# Substitutions in a minibinder for a Listeria booriae protein

The surface this minibinder covers is a stretch of helices and adjoining loops, where acidic and basic side chains mingle with exposed hydrophobic ones. It belongs to the dATP/dGTP diphosphohydrolase N-terminal domain-containing protein of Listeria booriae.

Target sequence: MKQVEIRSEVLGFAEQMEKRLQSHDDRPGWKKEPDAYLYDLLVSKVEKLGVTDFSDREAHLKLTTDIANFAMMLNDNMRRKEREHESRN

The binder has 93 residues in three helices, with a long loop after the first.

Starting sequence: SELRRELAAVKAERERVRRAFEANQPADLWGDDDPDTEAMEAKRAEYVRLATGPNGPEVRARAQAALRRHRDVQRPFLAREARLEELIEEAER

Computed backbone of the complex, before any changes:
């Protein structure tokens, strides 16, 4: 059995990701959104980050957090599809 | 200083260009930092409809090409701003 120790930076980022998600709790959202749309949003945030002034720390933090959340949503959708496939068998 | 005034002017023009780009794009792909509104939800739903419909690949490719064109427009401003910041640092050392 392997024990995975989680670095504090990862835990802290997860907290920021969650706070960002909770700001939109009225719309649970991604589980019913097409993956193609979530991907397009991820790409748009990456492009926006690439043209955001490095001195705008708040914008950089929000954008990197949003990028991570869209990646998490895509990952979650794939994992859910895998679980549904396994439960049918 | 003159360098700082020039830097501020370049940043202001780049911001004006950014706002013009956002005004001409579906808000759900670029300027989605605002609270949800009925108008923005309608734009999101329309993009999702088109992007998942029979011409979806073309719709998605066009939207992403527009993002890349905007990046290309932004690059000269970003390069000039970076150069001005270097000059200011040297002058204020």
């Amino acid at each position: 059995m392997k024990q995975v120790e989680i670095r504090s930076e990862v835990l802290g980022f997860a907290e920021q990701m969650e706070k960002r998600l909770q700001s939109h709790d009225d719309r649970p959202g991604w589980k019913k959104e097409p993956d193609a749309y979530l991907y397009d949003l991820l790409v748009s945030k990456v492009e926006k980050l690439g043209v955001t002034d490095f001195s705008d720390r708040e914008a950089h933090l929000k954008l990197t957090t949003d990028i991570a959340n869209f990646a998490m949503m895509l990952n979650d959708n794939m994992r859910r599809k895998e679980r549904e496939h396994e439960s049918r068998n | 200083s003159e360098l700082r005034r020039e830097l501020a002017a370049v940043k202001a023009e780049r911001e004006r260009v950014r706002r013009a780009f956002e005004a001409n794009q579906p808000a759900d792909l670029w300027g989605d930092d605002d609270p949800d509104t009925e108008a923005m939800e309608a734009k999101r739903a329309e993009y999702v409809r088109l992007a998942t419909g029979p011409n979806g690949p073309e719709v998605r490719a066009r939207a992403q090409a527009a993002l890349r064109r905007h990046r290309d427009v932004q690059r000269p401003f970003l390069a000039r701003e970076a150069r001005l910041e270097e000059l200011i640092e040297e002058a204020e050392r």

All structures and binding changes here are computed, and none has been checked by measurement. Each variant is built on and compared with the reference, the best design so far, initially the starting sequence.

## E22K+R60A

What do lysine in helix 1 and alanine in helix 3 do?

Result: They are predicted to impair binding severely, leaving no reliable pose. Binder Glu22 has no steady contact in the reference, whereas Arg60 lies against target Ala36 and forms a salt bridge with target Asp40. Losing that bridge is the likelier cause.

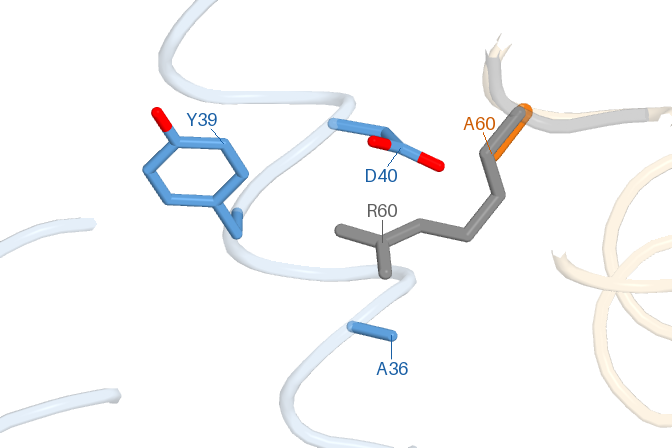
R60A beside target Ala36, Tyr39 and Asp40, with the old side chain gray, the new one orange and target residues blue. Each close-up shows one of several predicted models, with close polar atoms joined by dashes; a bond that most other predictions lack is treated as absent in the text.

## E22W+G31D

How do tryptophan in helix 1 and aspartate in the loop fare?

Result: The pair is predicted to impair binding, and the pose is uncertain. Binder Gly31 only grazes target Lys48 and binder Glu22 has no steady partner, so contacts do not explain this.

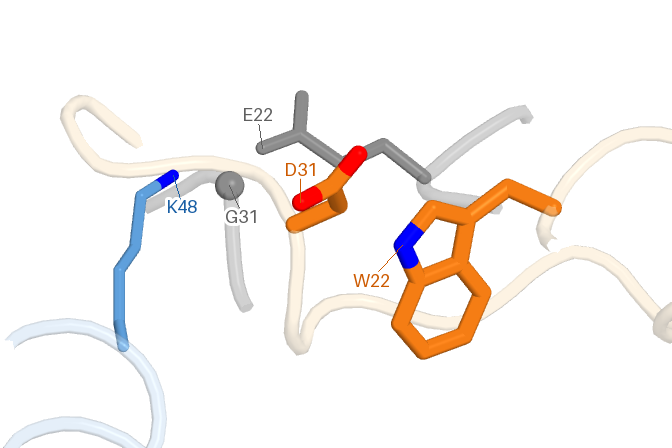
G31D and E22W with target Lys48.

## R60Y+L78Y

What if helix 3 takes two tyrosines?

Result: Impaired binding is predicted, without a dependable pose. Tyrosine cannot offer binder Arg60's positive charge to target Asp40, and it is bulkier than binder Leu78, which rests on target Val51. Either could matter.

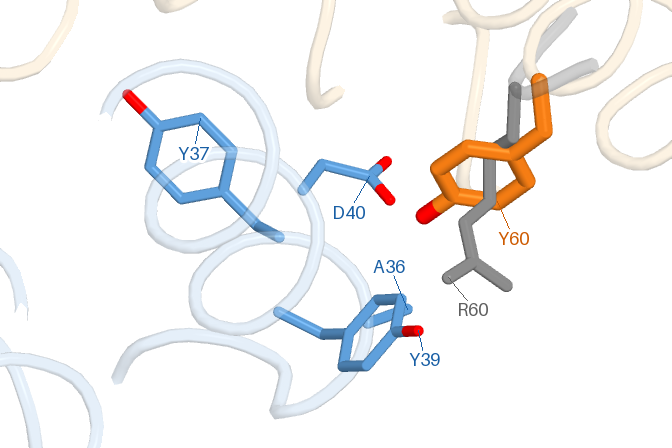
R60Y overlaid on the reference pose, near target Ala36, Tyr37 and Asp40.

## Y47R+R71K

What follows from arginine in helix 2 and lysine in helix 3?

Result: This variant is predicted to impair binding greatly and cannot be placed confidently. Binder Tyr47's ring, which lies against target Tyr37 and Asp40, is gone. Lysine keeps binder Arg71's charge but may reach target Glu47 less well.

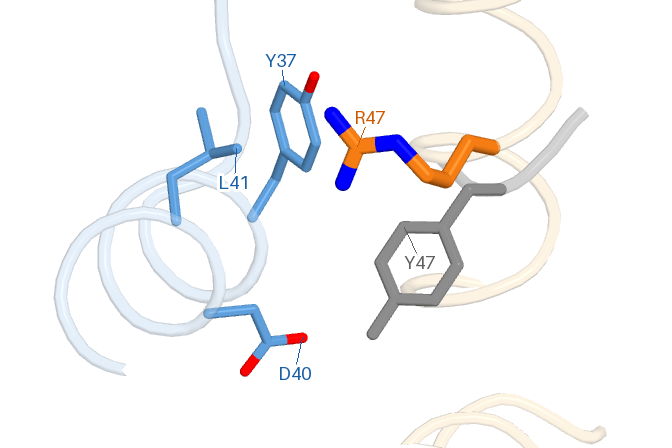
Y47R overlaid on the reference pose, near target Tyr37, Asp40 and Leu41.

## K11E+L29V

How does a helix 1 charge reversal combine with a smaller loop residue?

Result: The combination is predicted to impair binding, with no clear pose. Glutamate may repel target Asp53, the partner of binder Lys11, while valine may fall short of binder Leu29's contact with target Asp40.

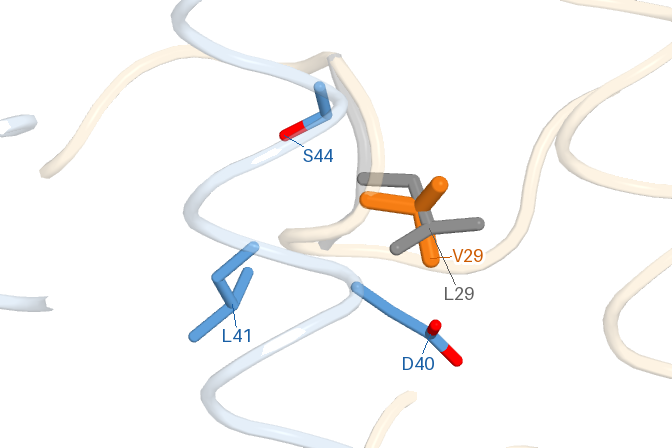
L29V with target Asp40, Leu41 and Ser44.

## R44W+R71Q

What happens when two arginines become neutral residues?

Result: A large impairment of binding is predicted, and the pose is unresolved. Binder Arg44 in helix 2 pairs with target Glu33, and binder Arg71 in helix 3 with target Glu47. Neither replacement can form a salt bridge, a plausible explanation.

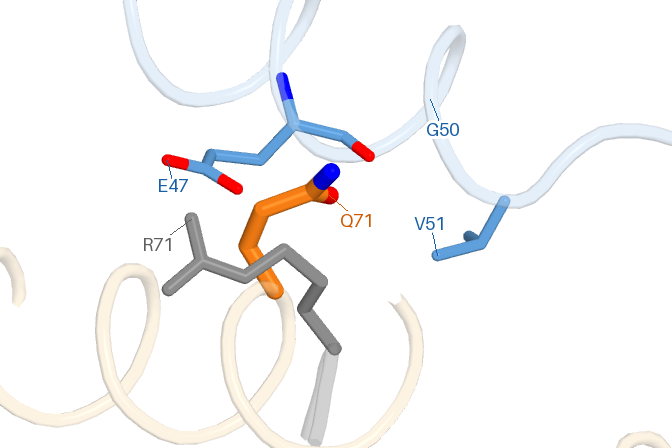
R71Q with target Glu47, Gly50 and Val51.

## W30Y+R60Y

What about tyrosines in the loop and helix 3?

Result: These are predicted to impair binding, and no trustworthy pose emerges. Binder Trp30, which covers target Glu47, Lys48 and Val51, shrinks, while binder position 60 loses its charge beside target Asp40. The effects cannot be separated here.

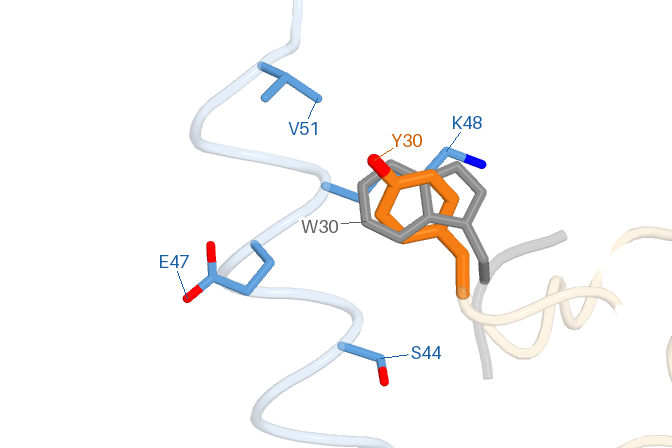
W30Y with target Glu47, Lys48 and Val51.

## Y47W+Q64Y

How do larger, aromatic residues in helices 2 and 3 fare?

Result: They are predicted to impair binding sharply, leaving the pose in doubt. Binder Tyr47 and Gln64 both hydrogen-bond to target Asp40. Bigger rings may crowd the site and disturb those bonds.

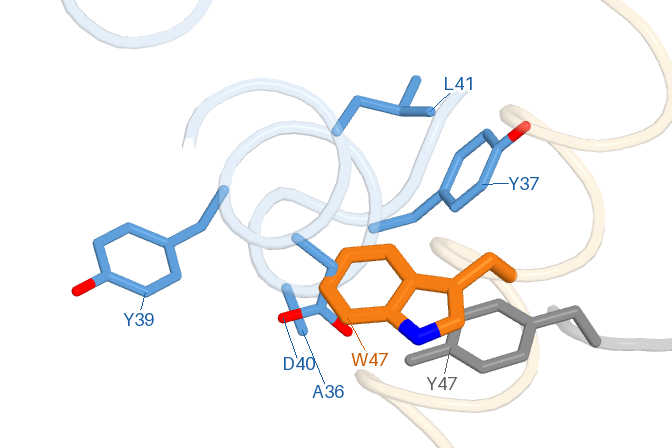
Y47W overlaid on the reference pose, near target Tyr37, Asp40 and Leu41.

## E41R+R60K

What do arginine at position 41 and lysine at 60 change?

Result: Binding is predicted to be heavily impaired, with no reliable pose. Helix 2 gives up the salt bridge from binder Glu41 to target Arg27. Lysine stays positive but lacks arginine's flat guanidinium group, which may suit target Asp40 better.

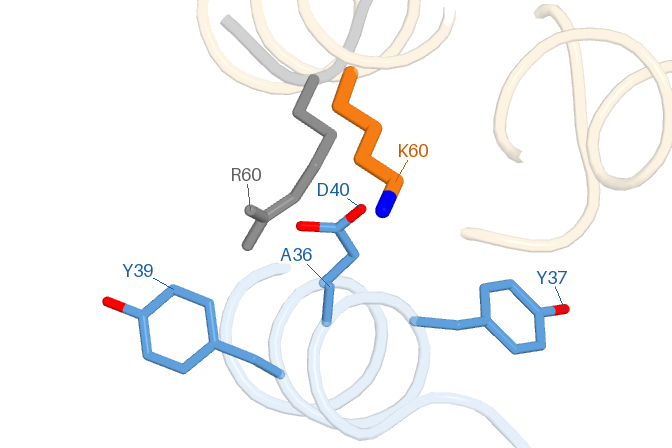
R60K with target Ala36, Tyr37 and Asp40.

## K11R+R60W

What if helix 1 gains an arginine and helix 3 trades one for tryptophan?

Result: The exchange is predicted to impair binding strongly, and placement is uncertain. Binder position 11 keeps its charge for target Asp53, so suspicion falls on the lost bridge to target Asp40.

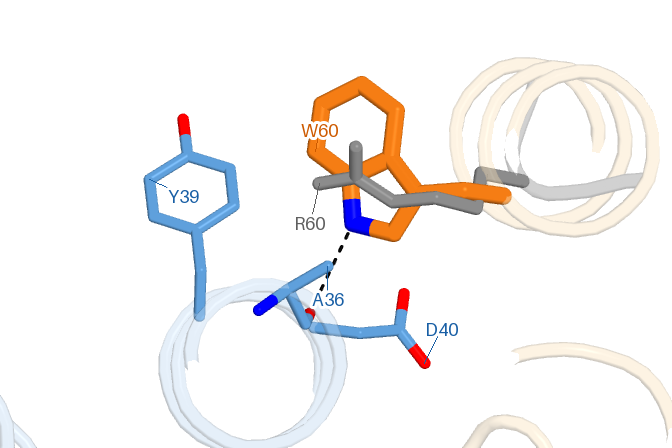
R60W with target Ala36, Tyr39 and Asp40.

## W30Y+E41R

How do the loop tyrosine and the helix 2 arginine behave together?

Result: Together they are predicted to improve binding, and this variant becomes the reference. Binder Arg41 pairs with target Asp26, while binder Asp36 takes over the bridge to target Arg27. Binder Tyr30 loses the tryptophan's contacts and finds no steady replacement in this model.

The rearranged charges may explain the gain, though neither substitution is isolated. Each appeared earlier alongside a replacement of binder Arg60, suggesting that Arg60's loss drove those setbacks.

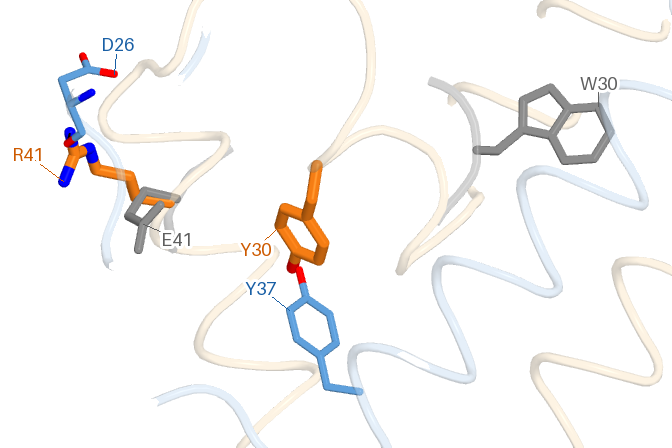
W30Y and E41R with target Asp26 and Tyr37, the two binders superimposed.

## A27W+Y47H

What comes of tryptophan in the loop and histidine in helix 2?

Result: The pair is predicted to impair binding. Binder Trp27, like the alanine, has no steady partner. Binder His47 keeps the contact with target Tyr37 and the hydrogen bond to Asp40, but no longer packs against that aspartate, so its smaller ring may fit less snugly.

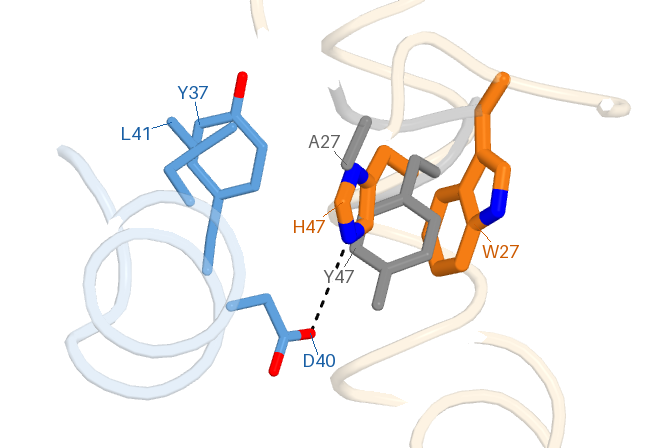
Y47H and A27W with target Tyr37, Asp40 and Leu41.

## E22D+R71H

What do shorter side chains in helices 1 and 3 do?

Result: They are predicted to impair binding substantially. Binder Glu22 pairs with target Lys48 in the current reference, and aspartate drops that link. Binder His71 touches target Gly50 and Val51 but loses the bridge to Glu47. Reduced reach and charge are likely factors, and binder Asp36 and Gln64 also lose polar contacts.

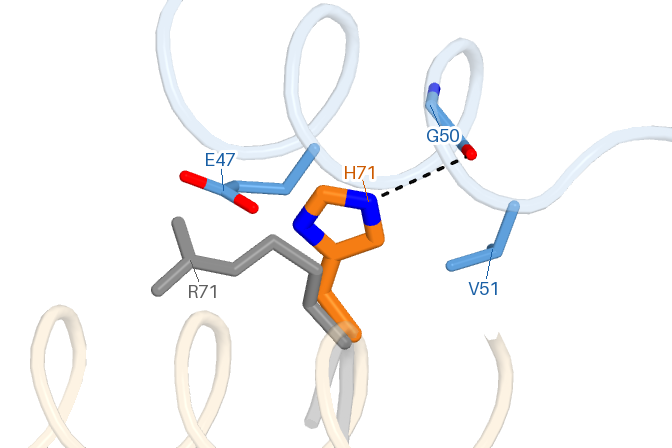
R71H with target Glu47, Gly50 and Val51.

## D32L+R44E

How do leucine in the loop and glutamate in helix 2 fare?

Result: Severely impaired binding is predicted, without a credible pose. Binder Asp32 only brushes the target, while Arg44 now lies against target Arg27 and Tyr37. Glutamate might attract Arg27, but could lose that packing and repel target Glu33.

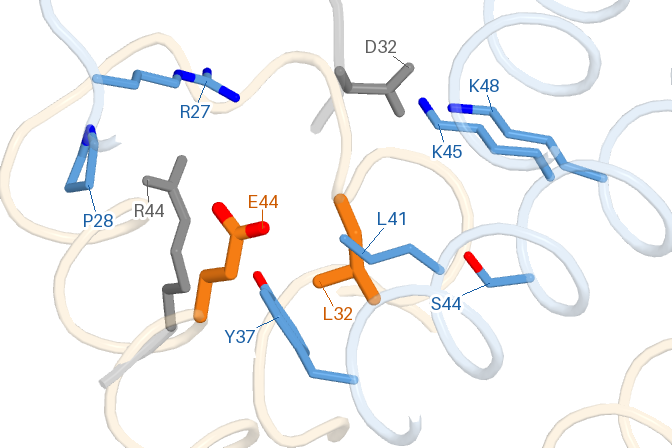
D32L and R44E overlaid on the reference pose, near target Arg27, Tyr37 and Lys48.

## D34G+D36Y

What if two loop aspartates become glycine and tyrosine?

Result: This is predicted to improve binding, and both substitutions join the reference. Binder Gly34 makes a backbone hydrogen bond to target Arg27, which the aspartate hardly reached. Binder Tyr36 gives up the salt bridge to Arg27 but removes a negative charge near target Asp26, hydrogen-bonds to it through the backbone, and spreads over target Asp26, Arg27 and Pro28. A flexible glycine and a broad ring may let the two loops fit more closely.

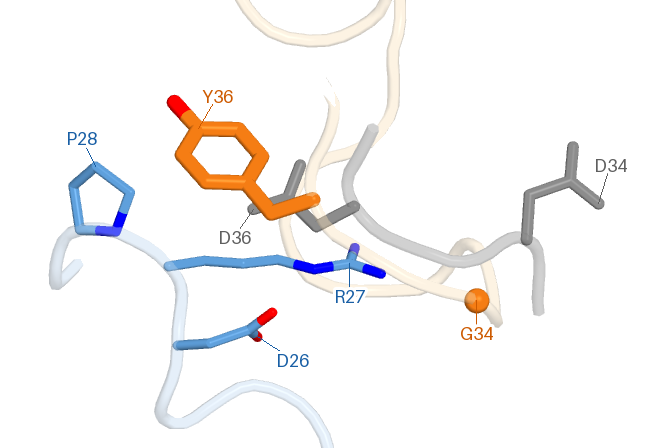
D36Y and D34G with target Asp26, Arg27 and Pro28.

## A63L+E85R

What do leucine and arginine bring to helix 3?

Result: Improved binding is predicted, and both are carried forward. Binder Leu63 reaches target Asp40, where alanine made no steady contact. Binder Arg85 replaces a like-charge encounter with target Asp53 by a salt bridge. Both plausibly contribute.

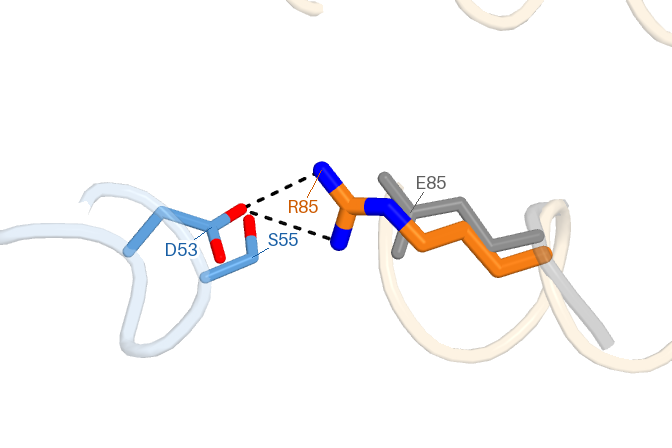
E85R with target Asp53 and Ser55.

## R18D+D33N

What if helix 1 gains an acid and the loop loses one?

Result: The variant is predicted to impair binding. Binder Asp18 turns a like-charge approach to target Lys48 into a salt bridge, but binder Asn33 loses the bridges to target Arg20 and Lys62, and nearby loop contacts shift. The loop's losses appear to outweigh the gain.

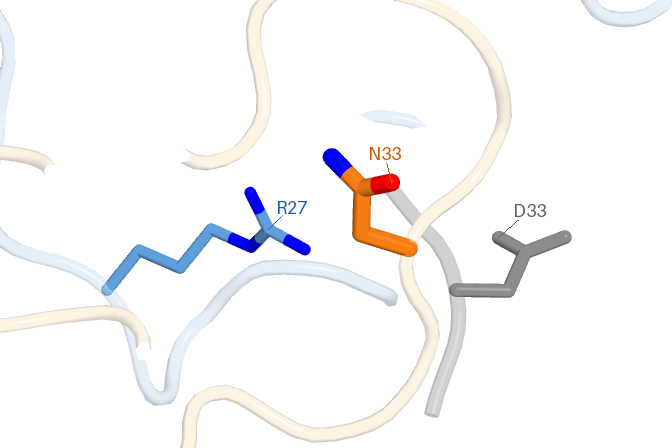
D33N with target Arg27, the two binders superimposed.

## D33Q+Y47K

How do glutamine in the loop and lysine in helix 2 compare?

Result: They are predicted to impair binding greatly. Neutral binder Gln33 forfeits the bridges to target Arg20 and Lys62. Binder Lys47 still touches target Tyr37 but, despite its charge, loses contact with Asp40. Both losses may count.

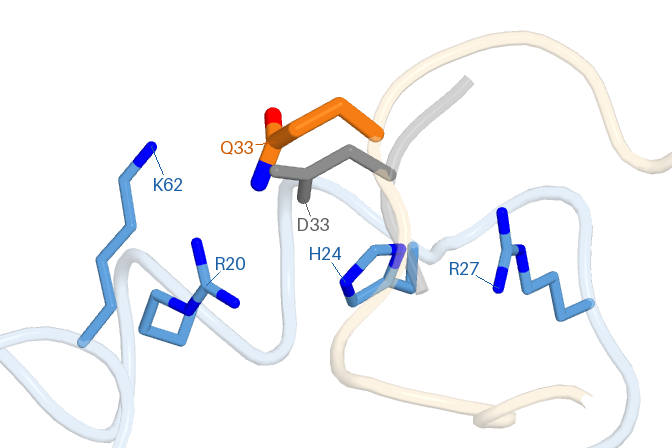
D33Q with target Arg20, His24, Arg27 and Lys62.

## The best design and what the target wants

The best design carries W30Y+D34G+D36Y+E41R+A63L+E85R. Together these are predicted to improve binding greatly over the start, with a confidently modelled interface.

Final sequence: SELRRELAAVKAERERVRRAFEANQPADLYGDDGPYTEAMRAKRAEYVRLATGPNGPEVRARLQAALRRHRDVQRPFLAREARLRELIEEAER

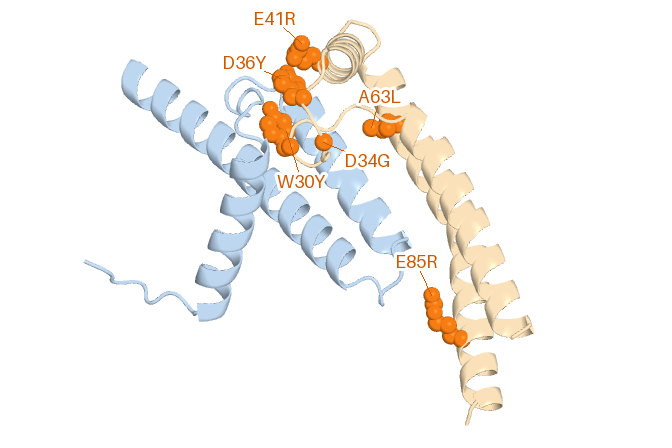
The final complex, with the target pale blue, the binder pale orange and side chains that differ from the start as orange spheres.

On the binder's helices, the predictions favor arginines facing acids: Arg44 for target Glu33, Arg60 for target Asp40, Arg71 for target Glu47 and Arg85 for target Asp53. Binder Tyr47 supplies both a ring against target Tyr37 and a hydrogen bond to Asp40. Binder leucines 63, 67 and 78 add packing, and binder Glu22 reaches target Lys48.

In the binder's loop, they favor Asp33 facing target Arg20 and Lys62, with Gly34 and Tyr36 around target Arg27. Binder Tyr30, without a steady partner when first adopted, nestles among target Trp30, Leu38, Phe70 and Met73 in the final model.

The predictions argue against replacing binder Arg44, Tyr47, Arg60 or Arg71, or neutralizing Asp33. Even similar side chains fare poorly at 47, 60 and 71, although every such comparison includes a second substitution.